# Designing a minibinder against a DUF3558 domain-containing protein

The target is a DUF3558 domain-containing protein from an Acidimicrobiia bacterium, possibly just one domain of it.

Target sequence: MKRAVALLLLTASACSSTNGLNIYESSGLDEAVSLEIVVDGEDGSQQWMTVSEDGQVQGLAELLDESLAEVDADDCASTVTVKFYSSDASNQQLEVGCDRIRLARAAGEPTYAAPEFAAAIREMVSDLPSP

Starting binder: MELEAKVVGDYVLARLVLEPEDVGEDDAYLIITNLDADGKEIPPPSPPIYLSPENAPGKKWFFVTPPKDIAAVRAEVRESPGSPALLERTVPVQ

Predicted starting complex, target first:
Amino acid sequence: MKRAVALLLLTASACSSTNGLNIYESSGLDEAVSLEIVVDGEDGSQQWMTVSEDGQVQGLAELLDESLAEVDADDCASTVTVKFYSSDASNQQLEVGCDRIRLARAAGEPTYAAPEFAAAIREMVSDLPSP
Amino acid sequence: MELEAKVVGDYVLARLVLEPEDVGEDDAYLIITNLDADGKEIPPPSPPIYLSPENAPGKKWFFVTPPKDIAAVRAEVRESPGSPALLERTVPVQ
Repeated sequence: MKRAVALLLLTASACSSTNGLNIYESSGLDEAVSLEIVVDGEDGSQQWMTVSEDGQVQGLAELLDESLAEVDADDCASTVTVKFYSSDASNQQLEVGCDRIRLARAAGEPTYAAPEFAAAIREMVSDLPSP
Repeated sequence: MELEAKVVGDYVLARLVLEPEDVGEDDAYLIITNLDADGKEIPPPSPPIYLSPENAPGKKWFFVTPPKDIAAVRAEVRESPGSPALLERTVPVQ
């Protein structure tokens, strides 16, 4: 009760041009059962990593379960995409920058600050086997 | 189509290269499925991956999956995501 009231007050007061979005809720990521991390290589190759362990999938998704502040796109090339899948194979795609993400459903979608999520994804990418 | 699958560290790594004749001139989709020792599909398959006729030939694809009793990897090229495979190949994990 105490923290829920404080969080609601913080999220309800969007005063500047900043528009917060809870991507966990708006994209239904609580229903995600797997995800794929897609890494584009400089040579045009593509690496696809599957994550299907329930605790890991939801642990990653829950890093997006807060009001994420809208931010400018960064110069960190968007070579990493995360696709969350529900049980009916529908998916939500996120382009992952250095410390921010963008929903990859249409041109012009805003970028959101998500430093913990981006760091977790990039750590997993750093552990991928060399092709 | 060239398809190989092997264990690398804690992962199954599948490498795929499609030749121009594997893709054709129209839109196509790639589906990757992992199989167990009995040849049963280990869900879920990959989502349908769009194959651009201009960009897909010669592209190197790497599929990385934690080992979950994966004995083989199947690659399918389909005219549409729900269509039967136009081309498929299955290789054992080595």

All structures and binding effects described here are computed, not measured.

## The binder's contacts with target Trp48, Met49 and Pro129

The first mutant combines Y11V and F63W. In the starting binder, which serves as the parent sequence, Tyr11 rests against target Met49 and Pro129, and Phe63 against target Trp48. Predicted binding is far weaker. The model cannot place this mutant reliably, so there are no new contacts to read. Valine may be too short or tryptophan too bulky, but the two effects cannot be separated.

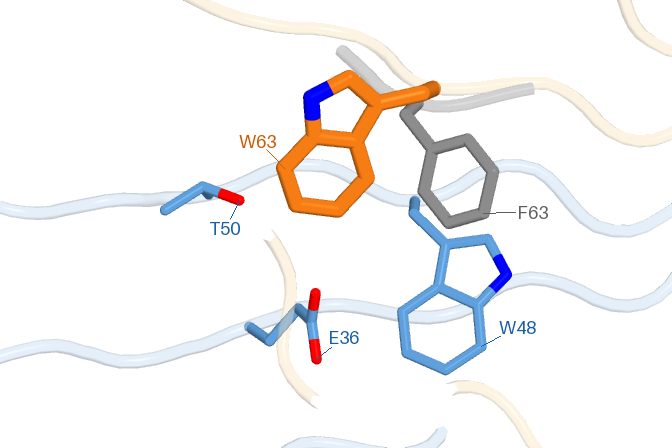
F63W near target Glu36, Trp48 and Thr50, with the old side chain in gray, the new one in orange and target residues in blue. The close-ups each come from a single predicted structure, whose polar contacts are dashed; the discussion ignores those that don't recur across predictions.

Next, Y11F removes the hydroxyl from the ring lying on target Met49 and Pro129, while I49F replaces a binder isoleucine that touches target Trp48. This mutant scores far below the parent sequence. Its position on the target is again uncertain. Y11F is the gentler substitution, so suspicion falls on the larger, rigid ring at binder position 49.

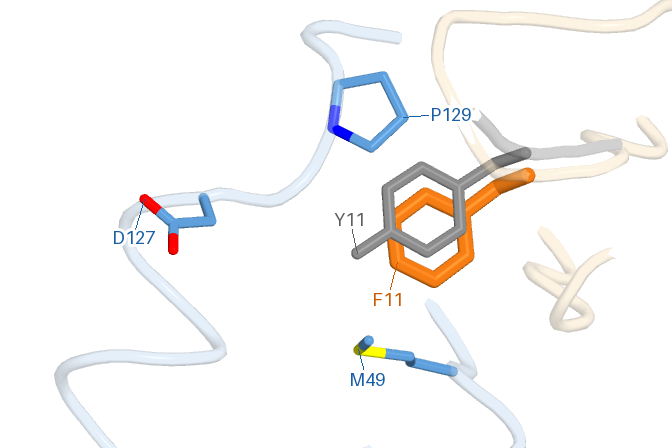
Y11F near target Met49, Asp127 and Pro129, with the mutant superimposed on the parent's pose.

Y11F is then made alone, at the same contact with target Met49 and Pro129. Predicted binding is essentially unchanged, and the parent sequence stays. Phe11 touches both residues as tyrosine did, so the hydroxyl seems dispensable. This also points to I49F, alone or in combination, as the source of the previous loss.

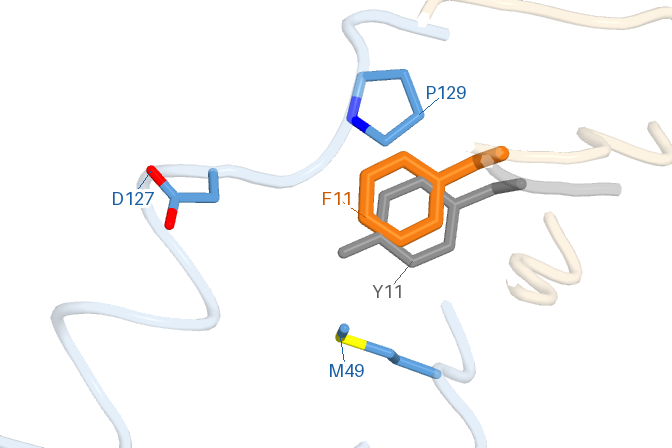
Y11F beside target Met49, Asp127 and Pro129.

Y11D puts a carboxylate in place of that ring, and K59L replaces a binder lysine lying against target Gln46. The mutant is much less likely to bind, by the model. No dependable pose emerges. Aspartate would be a poor partner for nonpolar methionine and proline, although the loss of the lysine could also contribute.

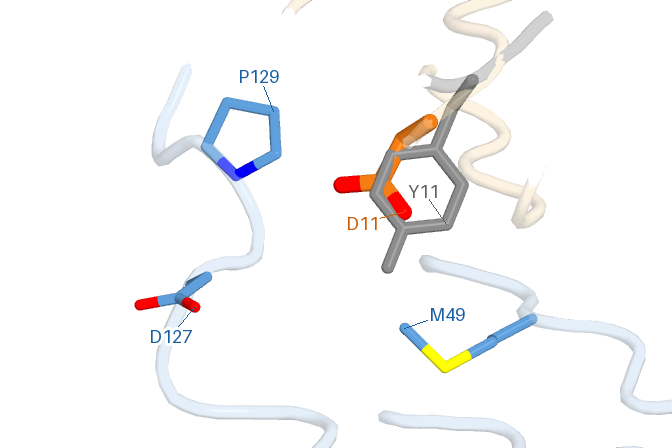
Y11D beside target Met49, Asp127 and Pro129.

## The target's C-terminal loop and the paired strands

Binder Leu13 only grazes target Ser130 and Pro131, and L13Q swaps it for a polar residue of similar size. The mutation is predicted to boost binding, and this mutant becomes the parent sequence. Gln13 hydrogen-bonds to the backbone of target Ser130, while binder Phe62 loses its contact with target Ser45. The likely gain is that an amide can engage an exposed peptide group, which leucine's side chain cannot.

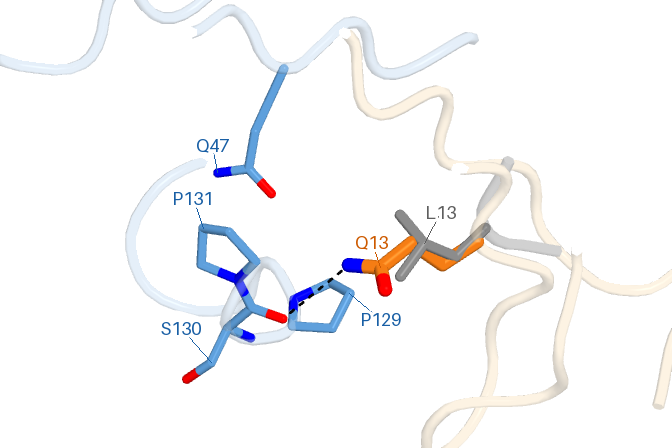
L13Q among target Gln47, Pro129, Ser130 and Pro131.

A14V and P57V alter a strand residue and a loop residue of the binder, neither in sustained contact with the target. The result is expected to be a weaker binder than its parent. Neither valine gains a lasting contact, so the interface offers no explanation. An effect on the binder's own fold is possible.

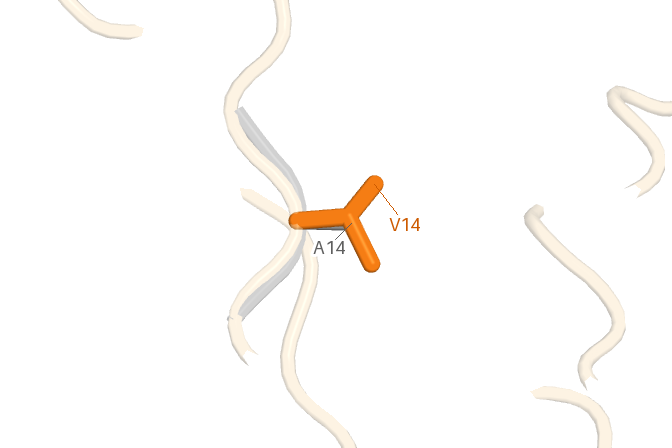
A14V, with no target residue near enough to be drawn.

P47N replaces a binder loop proline that sits against target Glu36 and Tyr85, and F63D replaces the ring on target Trp48. Together they are predicted to diminish binding sharply. Asn47 hardly reaches the proline's former partners. Asp63 hydrogen-bonds to target Gln47, touches Met49 and Leu128, and makes backbone hydrogen bonds with Trp48 and Thr50.

Much of that was the job of binder Val64, which now loses target Thr50 and Leu128. The binder's strand appears to have slipped by one residue along the target's, perhaps because aspartate cannot cover an indole as phenylalanine does. The lost proline may matter too.

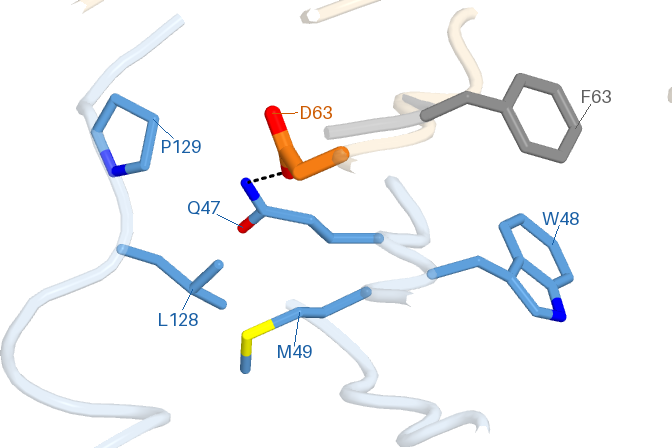
F63D among target Gln47, Trp48, Met49, Leu128 and Pro129.

The next mutant carries Q13D and F62Y. Binder Gln13 bonds to the backbone of target Ser130, while Phe62 lies against target Gln47 and Pro131 and pairs its backbone with Gln46 and Trp48. The mutant scores below the parent sequence. Tyr62 keeps those contacts and adds target Ser45, but Asp13 merely brushes Pro129, and binder Arg15 takes up the bond to Ser130. Aspartate is shorter than glutamine and cannot donate a side-chain hydrogen bond, which may explain its withdrawal.

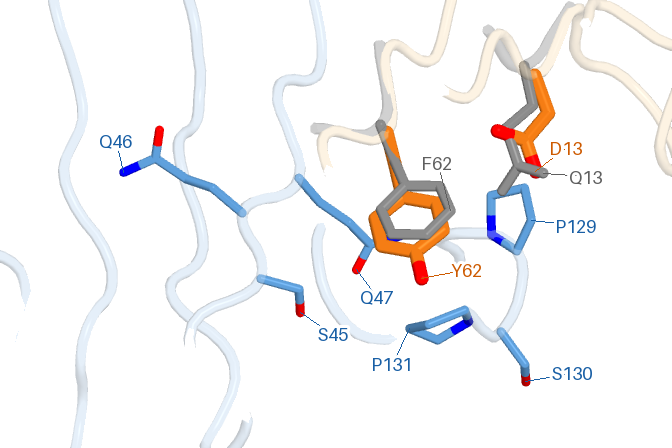
F62Y and Q13D near target Ser45, Gln46, Gln47 and Pro129 to Pro131.

Q13D by itself tests the glutamine that bonds to target Ser130. Predicted binding is far weaker than the parent's. Asp13 again makes only glancing contact with Pro129, and binder Arg15 again bonds to Ser130, but binder Lys59 now loses a hydrogen bond to target Gln46. A carboxylate seems ill suited to this stretch of backbone. Tyr62 may have softened the loss in the double mutant, though it is never tested alone.

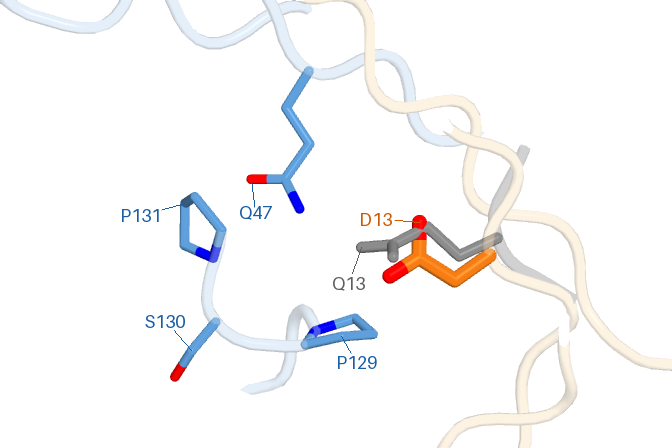
Q13D near target Gln47, Pro129, Ser130 and Pro131.

F62V shrinks the binder side chain lying on target Gln47 and Pro131, and K68R changes a loop lysine that skims target Glu53. The mutant scores about level with the parent sequence, which is retained. Val62 keeps the packing and the backbone bonds to target Gln46 and Trp48. Arg68 only brushes target Ser52 and Glu53, and binder Arg15 gains a bond to the backbone of Pro131. Unless these effects cancel, position 62 needs no ring, plausibly because much of its contribution comes from its backbone.

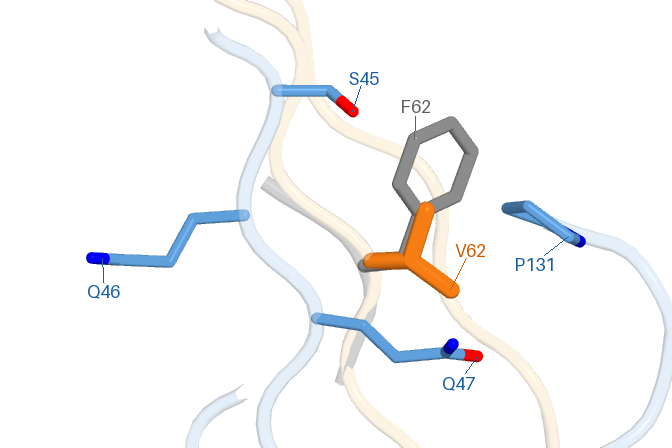
F62V beside target Ser45, Gln46, Gln47 and Pro131.

I49T makes a binder residue on target Trp48 smaller and more polar, and K59Q replaces the lysine that packs against and hydrogen-bonds to target Gln46. By the model, this mutant is less likely to bind. Thr49 still touches Trp48, but Gln59 bonds to the backbone of target Gly44 instead of Gln46. Binder Phe62 regains target Ser45, while Val64 loses its backbone bond to Thr50. Poorer cover for the tryptophan or looser strand pairing could be responsible, and neither mutation is isolated.

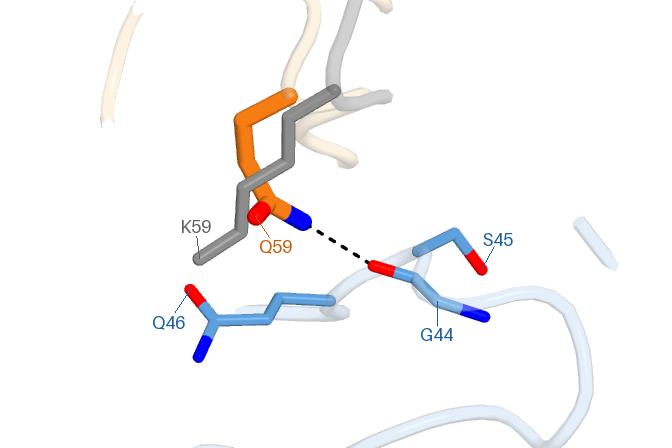
K59Q near target Gly44, Ser45 and Gln46.

F62W enlarges the binder ring that lies on target Gln47 and Pro131. It is predicted to diminish binding. Trp62 has the same packing partners and backbone bonds as phenylalanine, so the contacts do not account for the decline. The extra bulk may simply be awkward to accommodate.

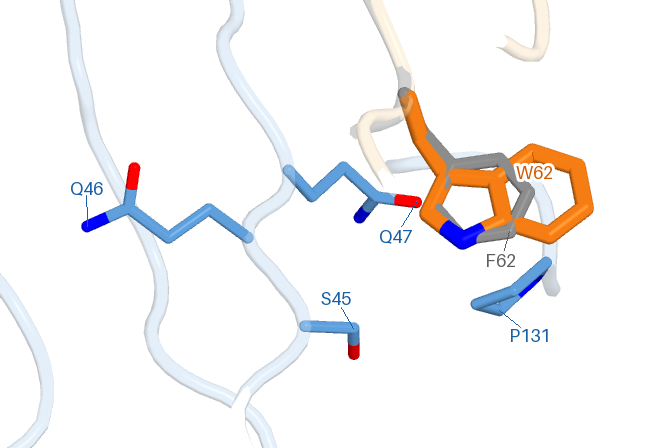
F62W beside target Ser45, Gln46, Gln47 and Pro131.

## The binder loop facing target Glu36, and its neighboring contacts

S46R changes a binder loop serine with no lasting target contact. It comes with V64L, at a valine that touches target Leu128 and Pro129 and pairs its backbone with Trp48 and Thr50. This mutant is expected to be a stronger binder, and it becomes the parent sequence.

Arg46 lies against target Glu36, forms a salt bridge with it and hydrogen-bonds to Thr50. Leu64 keeps the backbone pairing and packs against target Gln47 and Pro129. Binder Phe62 picks up target Ser45, while Gln13 gives up its bond to Ser130. The salt bridge is an attractive explanation, but this mutant alone cannot divide the credit.

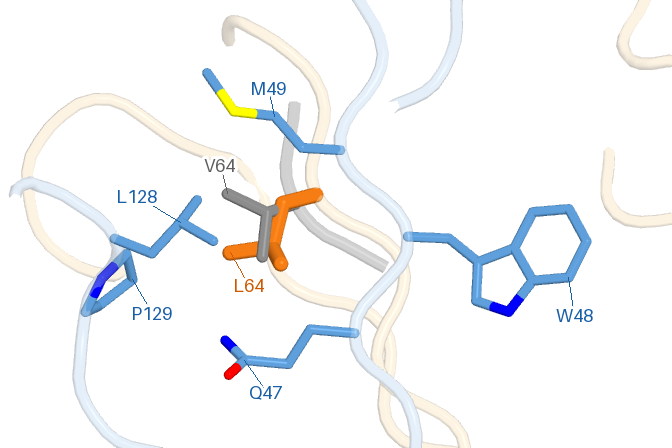
V64L among target Gln47, Trp48, Met49, Leu128 and Pro129.

R46N replaces the binder arginine that engages target Glu36 and Thr50, leaving Leu64 in place. Predicted binding is weaker. Asn46 scarcely reaches either partner. This supports a real contribution from arginine in the model, probably through both its length and its positive charge.

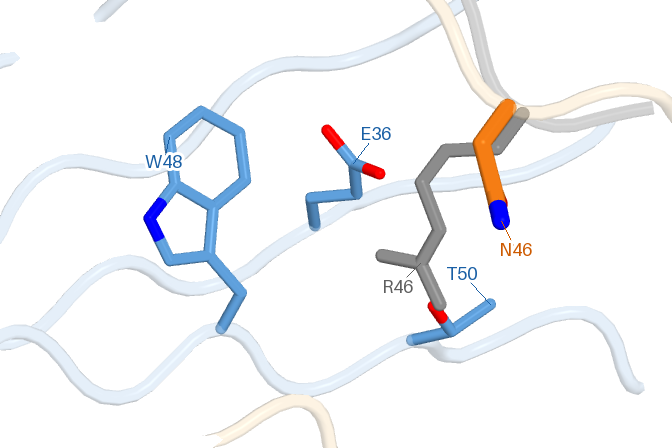
R46N near target Glu36, Trp48 and Thr50.

V8I adds a carbon to a binder side chain touching target Pro129, and F63L exchanges the ring on target Trp48 for an aliphatic group. The mutant scores far below the parent sequence. Both new residues keep their partners, but binder Pro44 loses target Ser52 and Leu64 loses Gln47, which hardly explains so large a drop. Every replacement of Phe63 has accompanied a severe predicted loss, suggesting that its size and flat ring suit Trp48, although each came with a second mutation.

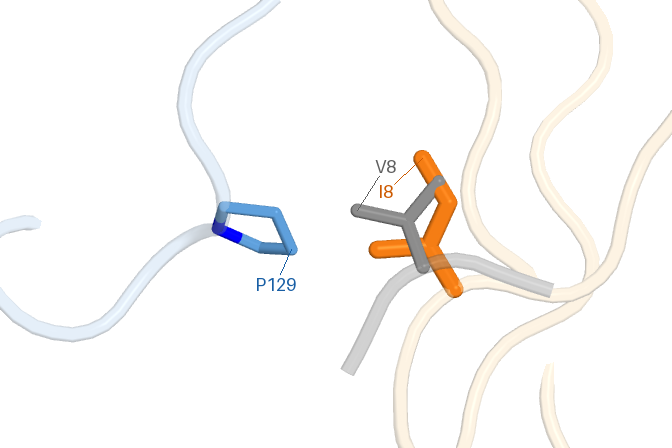
V8I beside target Pro129.

R46P replaces the binder arginine paired with target Glu36 and Thr50. Alongside it, K60L replaces a binder lysine that forms a salt bridge with target Asp43 and a backbone bond with Gln46. The mutant is less likely to bind, by the model. Pro46 makes no sustained contact, while Leu60 keeps the backbone bond and touches target Ser45. Binder Pro44 loses target Ser52, and Phe62 loses Ser45. Giving up the salt bridges is the likely cost, although the share due to Lys60 is unknown.

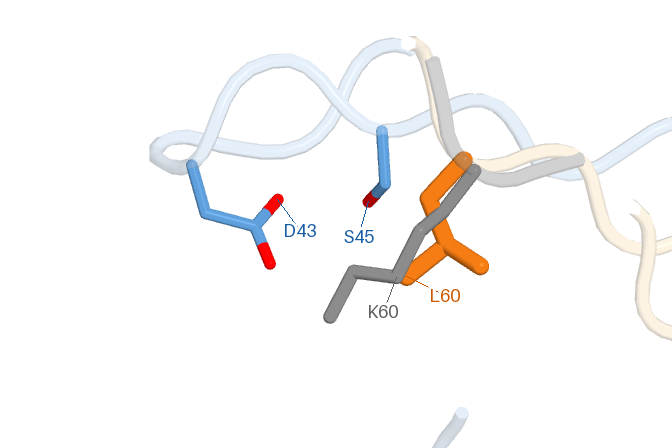
K60L near target Asp43 and Ser45.

Y11F is now paired with P44R. In this parent, binder Tyr11 touches target Met49, Leu128 and Pro129, and Pro44 rests on target Ser52. Predicted binding is stronger, and both mutations are kept.

Phe11 retains Met49 and Pro129, while Arg44 has no persistent target contact. Binder Arg46 loses its bond to target Thr50 but gains packing against Tyr85, binder Thr65 and Pro66 settle onto Thr50, and Phe62 leaves Ser45. Since Y11F was neutral earlier, removing the proline may let the loop seat better. That remains an inference, because the parent has changed and P44R is never tested alone.

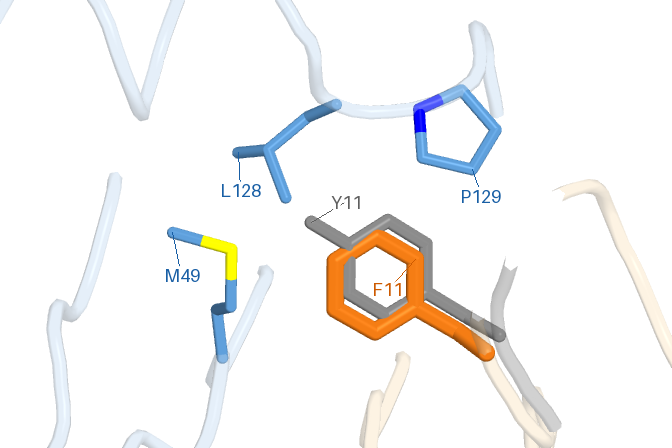
Y11F beside target Met49, Leu128 and Pro129.

## The complete interface

That mutant is the best design overall, carrying Y11F, L13Q, P44R, S46R and V64L. It scores far above the starting binder, and its interface is predicted with confidence.

Final binder: MELEAKVVGDFVQARLVLEPEDVGEDDAYLIITNLDADGKEIPRPRPPIYLSPENAPGKKWFFLTPPKDIAAVRAEVRESPGSPALLERTVPVQ

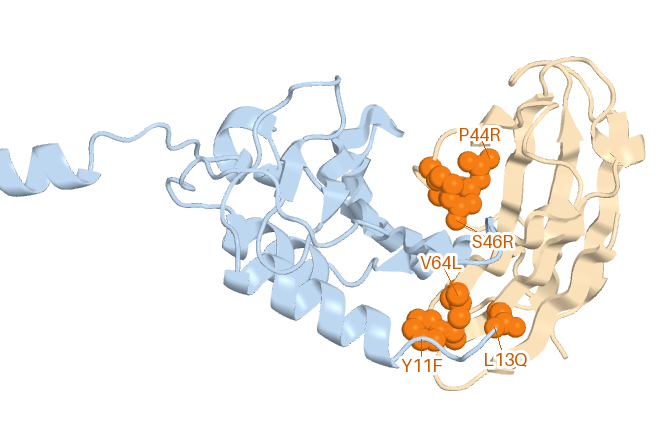
The final complex, with the target in pale blue, the binder in pale orange and side chains that differ from the start as orange spheres.

The predictions favor a binder that pairs a strand with the target's, using the backbone of binder positions 60, 62 and 64 to meet target Gln46, Trp48 and Thr50. On one face of that pairing, binder Phe63 and Ile49 cover target Trp48, and both are best left alone. On the other, nonpolar side chains meet target Met49, Pro129 and Pro131. Phenylalanine or tyrosine suits binder position 11, valine 8, leucine or valine 64, and phenylalanine or apparently valine 62.

Around this core, the model favors a long, positive side chain at binder position 46 to reach target Glu36, with Pro45 and Pro47 against Tyr85. The lysines at 59 and 60 seem worth keeping, though neither is tested alone. Glutamine is preferred to leucine or aspartate at 13, even though its bond to target Ser130 does not survive in the final model.

The clearest predicted liabilities are aspartate at binder position 13, tryptophan at 62 and the loss of arginine at 46. Paired mutations also argue against a ring at 49, a small or acidic residue at 11, and any of the tested replacements for Phe63.